The target was the molybdopterin synthase catalytic subunit from an unclassified Helicobacter: MKQISPNLYIKEGHISNIDFTNITSKLARELGFGALSTFEGIVRDDKLAGENLDSPKVEALKFQIYEPLFIKWMSEWQEKAKEKGVILALAHSYGVVKVGETSYIASVMSKHRRAVLDLFASFVDDFKANAPIWKFDVVDGKEIYALERSTALKHSGLLK

The starting design was a 73-residue minibinder: GYDAVMLRIFAAMLEVRQAVRENGGRGRALALEIINKLFAIKREVEENPTEEVFERATREVERLLEEFRRALQ

The two are predicted to dock like this:
């Protein structure tokens, strides 16, 4: 993994959960923090619901990251988190990540669980909605842009 | 320059994606088309990093954004 700013990492291909967890767990212990929550994003075939045998299967996702805006986005979050005594860490893949592999890991840590739990969902939701990361479905060797939607989306219409 | 054009391209992609989300999904089909065109412009800039290409790319990005904004009115 390549560190591109404090507690922000990128890697070509899948993220090693063990490598990231080792970094974040060590940091939490060194700071005397009592709470660490981690969210792992695993690549799935988003076209599984209502299977149609004629539909092409998604083999992998390809991610494009624009680093300057990713660093800026993360920096703004880290400033908000610092005001609450919370440390954020994030690793994200670029390039191709196969179905079943990990594409990102987000960690939120603090002295006590309440500060972690209060910020966790908004950090992960904002990352998924607003981070400068684009994903493409890899289908039959072709890359097709997949427009992501917020949590307000309907199930069957959300993955087009 | 190269960095300025790349920032312009990605900022446009973010604007389009955010606008669809803020308008309850309205304009989604056009947004997909425009974002695909923006990635094609990105590729052209990467493959031919000249001032002529940067200027042409900038004009096309602005045209695509105007088309999108007008469609959402």
């Amino acid at each position: 993994m390549k560190q591109i700013s404090p507690n922000l990492y990128i890697k070509e291909g899948h993220i090693s959960n063990i490598d990231f967890t080792n970094i974040t767990s060590k940091l939490a212990r060194e700071l005397g923090f009592g709470a660490l929550s981690t969210f792992e994003g695993i690549v799935r075939d988003d076209k599984l619901a209502g299977e149609n045998l004629d539909s092409p299967k998604v083999e992998a996702l390809k991610f494009q990251i624009y680093e300057p805006l990713f660093i800026k986005w993360m920096s703004e979050w880290q400033e908000k988190a610092k005001e609450k005594g919370v440390i954020l860490a994030l690793a994200h893949s670029y390039g191709v990540v196969k179905v079943g592999e990990t594409s990102y890991i987000a960690s939120v840590m603090s002295k006590h669980r309440r500060a972690v739990l209060d910020l966790f969902a908004s950090f992960v939701d904002d990352f998924k909605a607003n981070a400068p990361i684009w994903k493409f479905d890899v289908v039959d060797g072709k890359e097709i842009y997949a427009l992501e939607r917020s949590t307000a989306l309907k199930h069957s219409g959300l993955l087009k | 320059g190269y960095d300025a054009v790349m920032l312009r391209i990605f900022a446009a992609m973010l604007e389009v994606r955010q606008a669809v989300r803020e308008n309850g999904g309205r304009g989604r089909a056009l947004a997909l088309e425009i974002i695909n065109k923006l990635f094609a412009i990105k590729r052209e800039v990467e493959e031919n990093p000249t001032e002529e290409v940067f200027e042409r790319a900038t004009r096309e990005v602005e045209r695509l954004l105007e088309e999108f904004r007008r469609a959402l009115q």

The site centered on the target's strand residues Trp134 and Phe136, with Gln64, Tyr66 and Leu69 to one side and the loop bearing Tyr145 and Leu147 to the other. Two binder helices covered it. All structures and outcomes here came from modelling and, however plausible, were never tested experimentally. Mutations refer to the binder, and each design was compared with its parent, the best design up to that point.

F10N+N36T outperformed the starting design in silico and became the parent. On helix 1, Phe10 had lain against the target's Gln64, Tyr66 and Trp134, whereas the smaller Asn10 touched only Tyr66. On helix 2, Thr36 lost Asn36's marginal contact with the target's Tyr145. Binder Arg17 gained a hydrogen bond to the target's Ala129 backbone, but neither mutation could be credited alone.

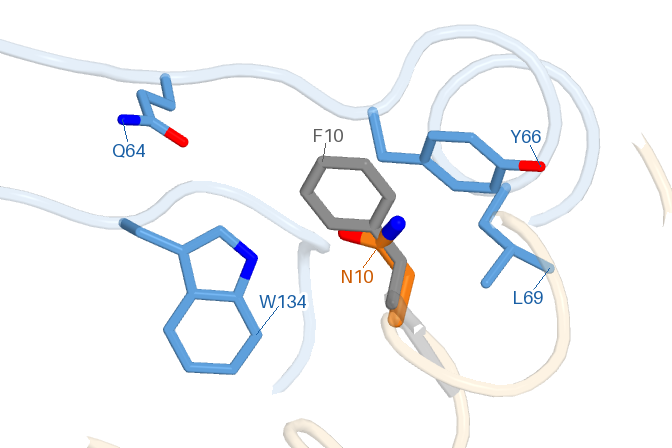
F10N near the target's Gln64, Tyr66, Leu69 and Trp134, with the old side chain gray, the new one orange and target residues blue. Only one of the repeated predictions is pictured each time, with dashes for its possible hydrogen bonds; the description keeps to bonds found in a majority of the models.

L14K+F39H underperformed badly in silico, and the model could not place it reliably. Leu14 had rested on the target's Pro132 and Trp134, and Phe39 on Trp134, Phe136 and Tyr145. Charged or polar replacements probably suited this nonpolar surface poorly.

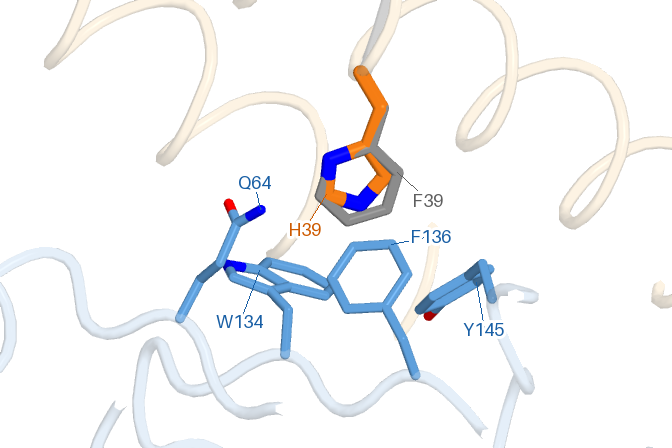
F39H laid onto the parent's pose, with the target's Gln64, Trp134, Phe136 and Tyr145.

L32A+I35R was predicted to bind far more weakly, and in a different pose. Leu32 and Ile35 had both leaned on the target's Tyr145, with Leu32 also reaching Leu147. Ala32 made no lasting contact and Arg35 met the target's His155 instead, suggesting that helix 2 had lost its hydrophobic hold on the loop.

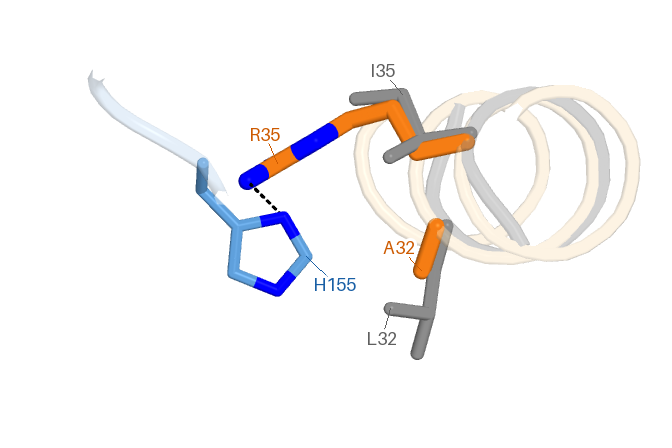
L32A+I35R and the target's His155, with the parent laid onto the new pose.

N10Q+F39L left predicted binding about the same. Gln10 hydrogen-bonded to the target's Trp134, while Leu39 kept only Phe136 of its aromatic partners. Binder Leu7 left the target's Tyr66, and binder Val20 and Arg21 reached its Thr151, so gains may have offset losses.

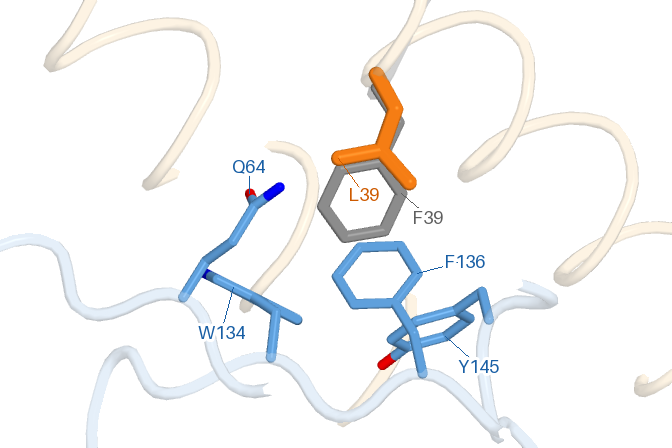
F39L with the target's Gln64, Trp134, Phe136 and Tyr145.

N10H+R21H also matched the parent in silico. His10 touched the target's Tyr66 as Asn10 had, while His21 gave up Arg21's contact with the target's Ala129. That contact seemed dispensable, although a new salt bridge from binder Arg28 to the target's Glu148 may have compensated.

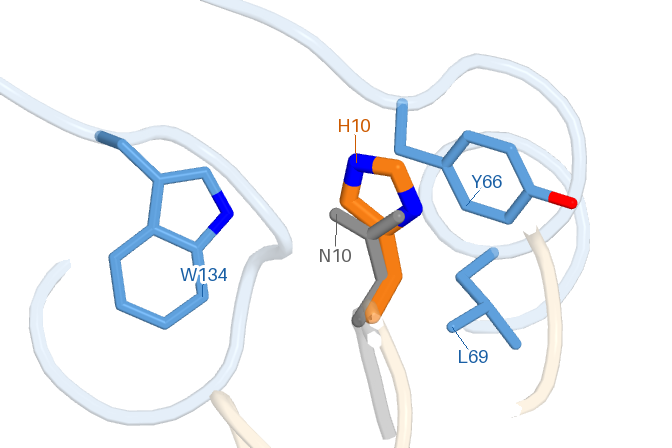
N10H with the target's Tyr66, Leu69 and Trp134.

For R17V+F39Q, predicted binding was much weaker, with no dependable pose. Arg17 had hydrogen-bonded to the target's backbone at Ala129, Ala131 and Ile133, which valine's side chain cannot do. Gln39 also put a polar group where a ring had met aromatics, so either change could have been responsible.

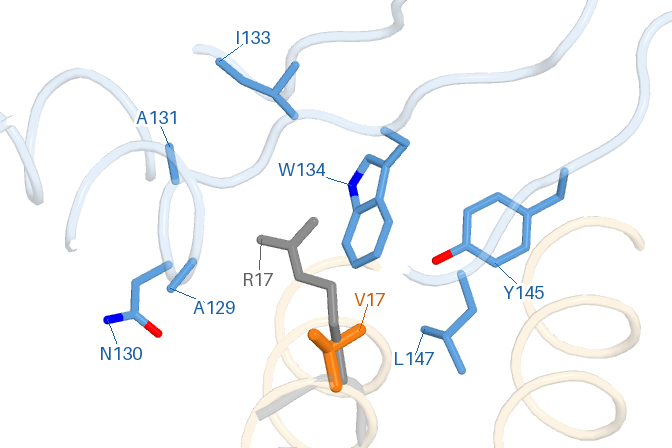
R17V laid onto the parent's pose, with the target's Ala129, Asn130, Ala131, Ile133, Trp134, Tyr145 and Leu147.

A11L+L32T was predicted to bind more tightly and was carried forward. Leu11 settled against the target's Leu69, which Ala11 had only grazed. Thr32 largely withdrew from the target's Tyr145 and Leu147, while binder Ile35 gained Trp134. The new hydrophobic contacts may have helped, and leucine at 32 was evidently not required.

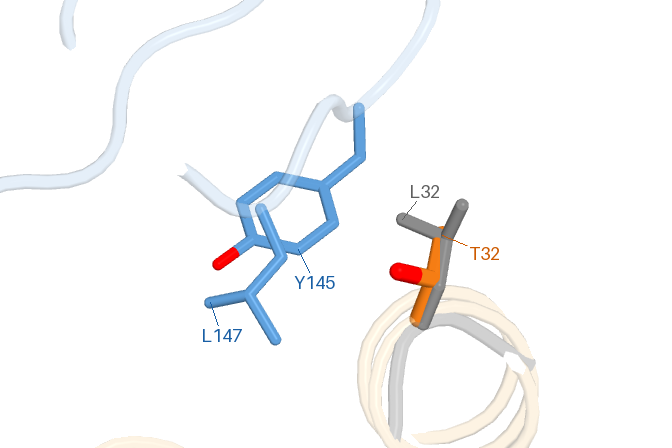
L32T with the target's Tyr145 and Leu147, the parent laid onto the new pose.

N10Q+L11E made little difference in silico. Gln10 again hydrogen-bonded to the target's Trp134, and binder Leu7 again left Tyr66. Glu11 lost the contact with the target's Leu69, which cautioned against crediting Leu11 alone for the preceding gain.

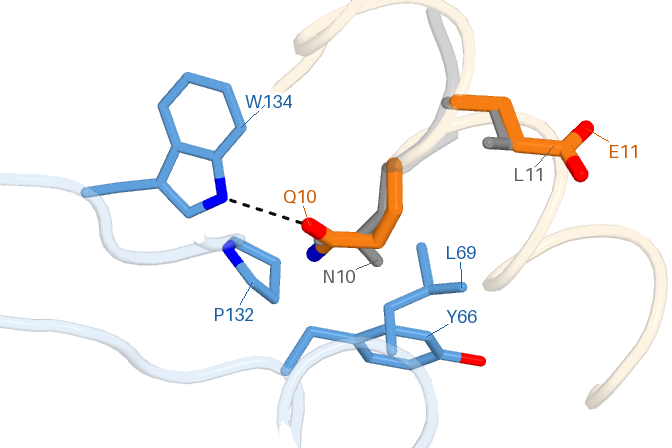
N10Q+L11E with the target's Tyr66, Leu69, Pro132 and Trp134.

V20N+F39P fell far below the parent in silico, its placement uncertain. Val20 had given the target's Leu147 a nonpolar partner. Proline at 39 removed the ring facing the target's aromatics and probably disturbed helix 2 as well.

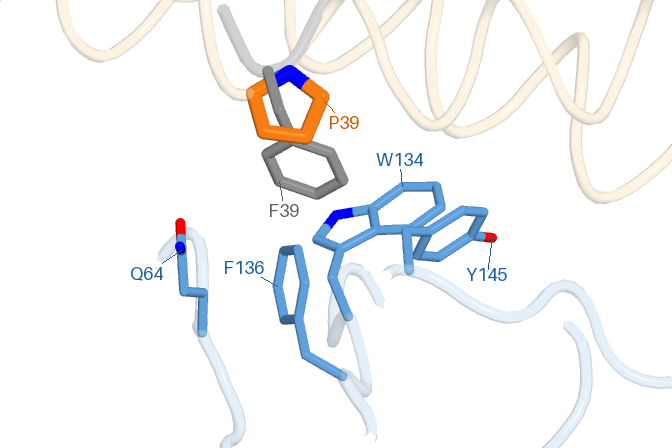
F39P laid onto the parent's pose, with the target's Gln64, Trp134, Phe136 and Tyr145.

With L7V+N10M, the binder was predicted to bind much more weakly. Val7 still touched the target's Tyr66 but lost Leu7's backbone hydrogen bond to it and the reach to Leu69. Met10 added contact with the target's Trp134. Earlier designs had tolerated losing the Leu7 contacts with Tyr66, leaving the shorter reach or the methionine as likelier causes.

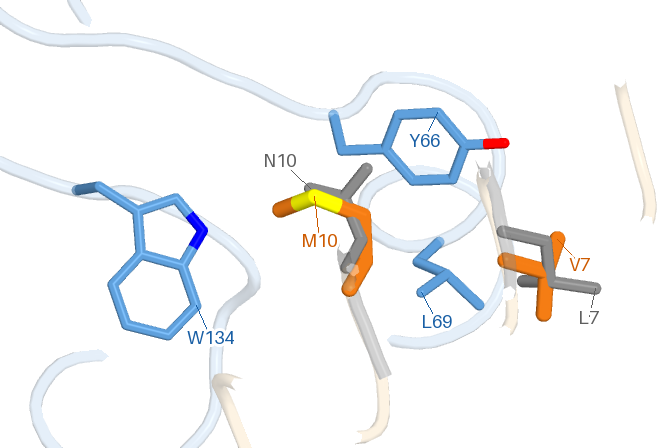
L7V+N10M with the target's Tyr66, Leu69 and Trp134.

L14Y+R28V underperformed by a wide margin in silico. Tyr14 left the target's Pro132 and Trp134 and hydrogen-bonded to its Asn130 backbone, while Val28 kept Arg28's contact with Leu147 and added Glu148. Binder Leu7 lost Leu69, and Arg17 its bond to Ala129. Tyrosine may have been too large for leucine's place.

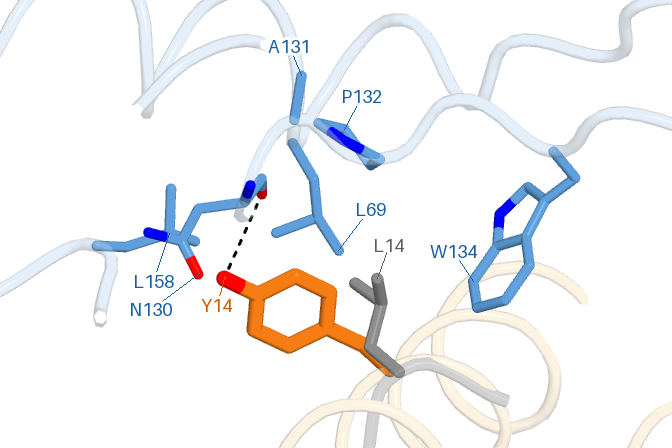
L14Y with the target's Leu69, Asn130, Ala131, Pro132, Trp134 and Leu158.

R21Y+F39Y was also predicted to bind far more weakly, and no convincing pose emerged. Arg21 had touched the target's Ala129 but had proved replaceable by histidine. Suspicion therefore fell on burying Tyr39's hydroxyl among the target's aromatics, though Tyr21's bulk could not be excluded.

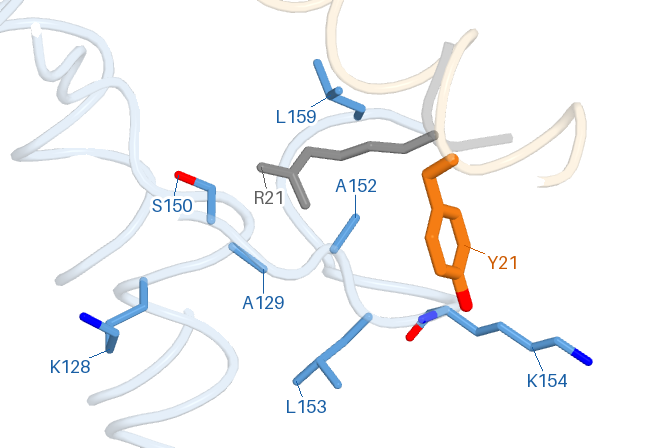
R21Y with the target's Lys128, Ala129, Ser150, Ala152, Leu153, Lys154 and Leu159.

L7F+L14I underperformed sharply in silico. Phe7 kept its backbone bond to the target's Tyr66 and its contact with Leu69, but no longer lay against Tyr66. Ile14 retained the target's Pro132 and Trp134. Binder Leu11 lost Leu69 and Lys42 its hydrogen bond to Gln64, yet these modest changes did not fully explain the drop.

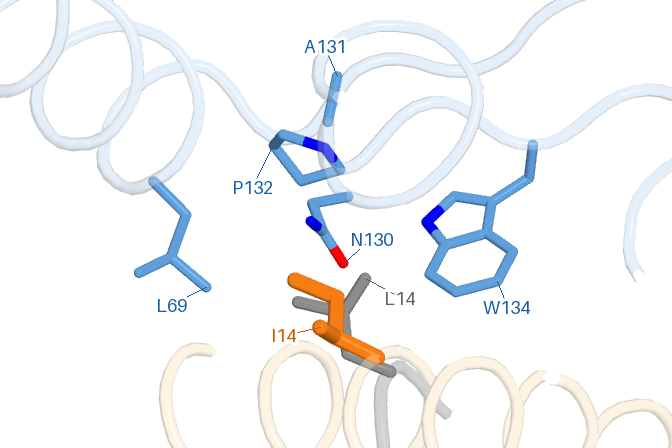
L14I with the target's Leu69, Asn130, Ala131, Pro132 and Trp134.

A29D+K42E outperformed the parent in silico and replaced it. On helix 2, position 29 stayed clear of the target, and Glu42 hydrogen-bonded to the target's Gln64 as Lys42 had, since an amide can partner either charge. Binder Met6 gained contact with the target's Tyr66, but the contacts offered no clear reason for the improvement.

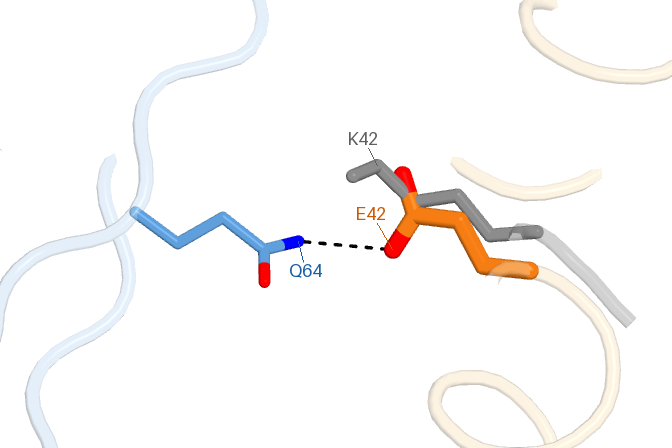
K42E with the target's Gln64.

I35F+F39I was predicted to bind more weakly. Phe35 kept Ile35's partners, the target's Trp134 and Tyr145, whereas Ile39 touched only Phe136. Despite a new hydrogen bond from binder Asn10 to Trp134, a ring at 35 apparently did not make up for the one removed at 39.

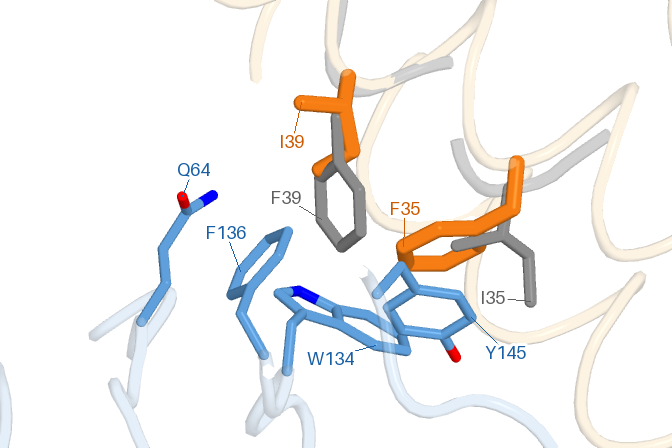
I35F+F39I with the target's Gln64, Trp134, Phe136 and Tyr145.

N10G+F39Y greatly underperformed in silico, without a trustworthy pose. Gly10 removed the side chain touching the target's Tyr66 and may have loosened helix 1. Tyr39 again brought a hydroxyl to the aromatic patch, strengthening the suspicion against it without isolating its effect.

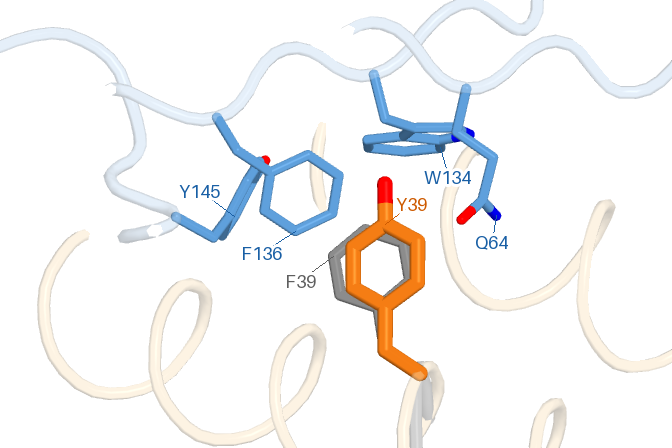
F39Y laid onto the parent's pose, with the target's Gln64, Trp134, Phe136 and Tyr145.

The best design combined F10N+N36T, A11L+L32T and A29D+K42E, and was predicted to bind far more tightly than the start, with a confidently modelled interface: GYDAVMLRINLAMLEVRQAVRENGGRGRDLATEIITKLFAIEREVEENPTEEVFERATREVERLLEEFRRALQ

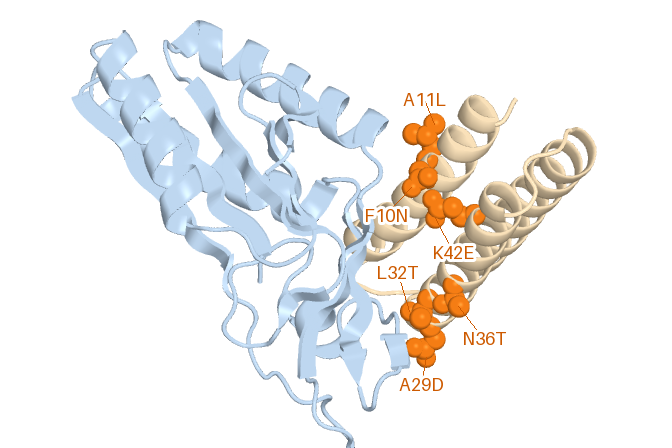
The final complex, target pale blue and binder pale orange, with side chains that differ from the start as orange spheres.

Overall, the predictions favored hydrophobic cover for the target's Trp134 and its neighbors, supplied by binder Met13, Leu14, Ile35 and Phe39. At 39, leucine was tolerated, isoleucine accompanied a plain loss, and histidine, glutamine, tyrosine or proline accompanied large ones. They also favored keeping Arg17 against the target's backbone, Leu7 by its Tyr66 and Leu69, and Val20 on its Leu147.

Position 10 did well with polar asparagine, glutamine or histidine, and the final design faced the target's Gln64 with hydrogen-bonding Glu42 and Arg43. Positions 11, 21 and 32 allowed some variation. The changes to avoid appeared to be charge at 14 or 35, reshaping Leu7 or Leu14, shortening Arg17, and polarity at 39. Because mutations always came in pairs, each single-position preference remained an inference.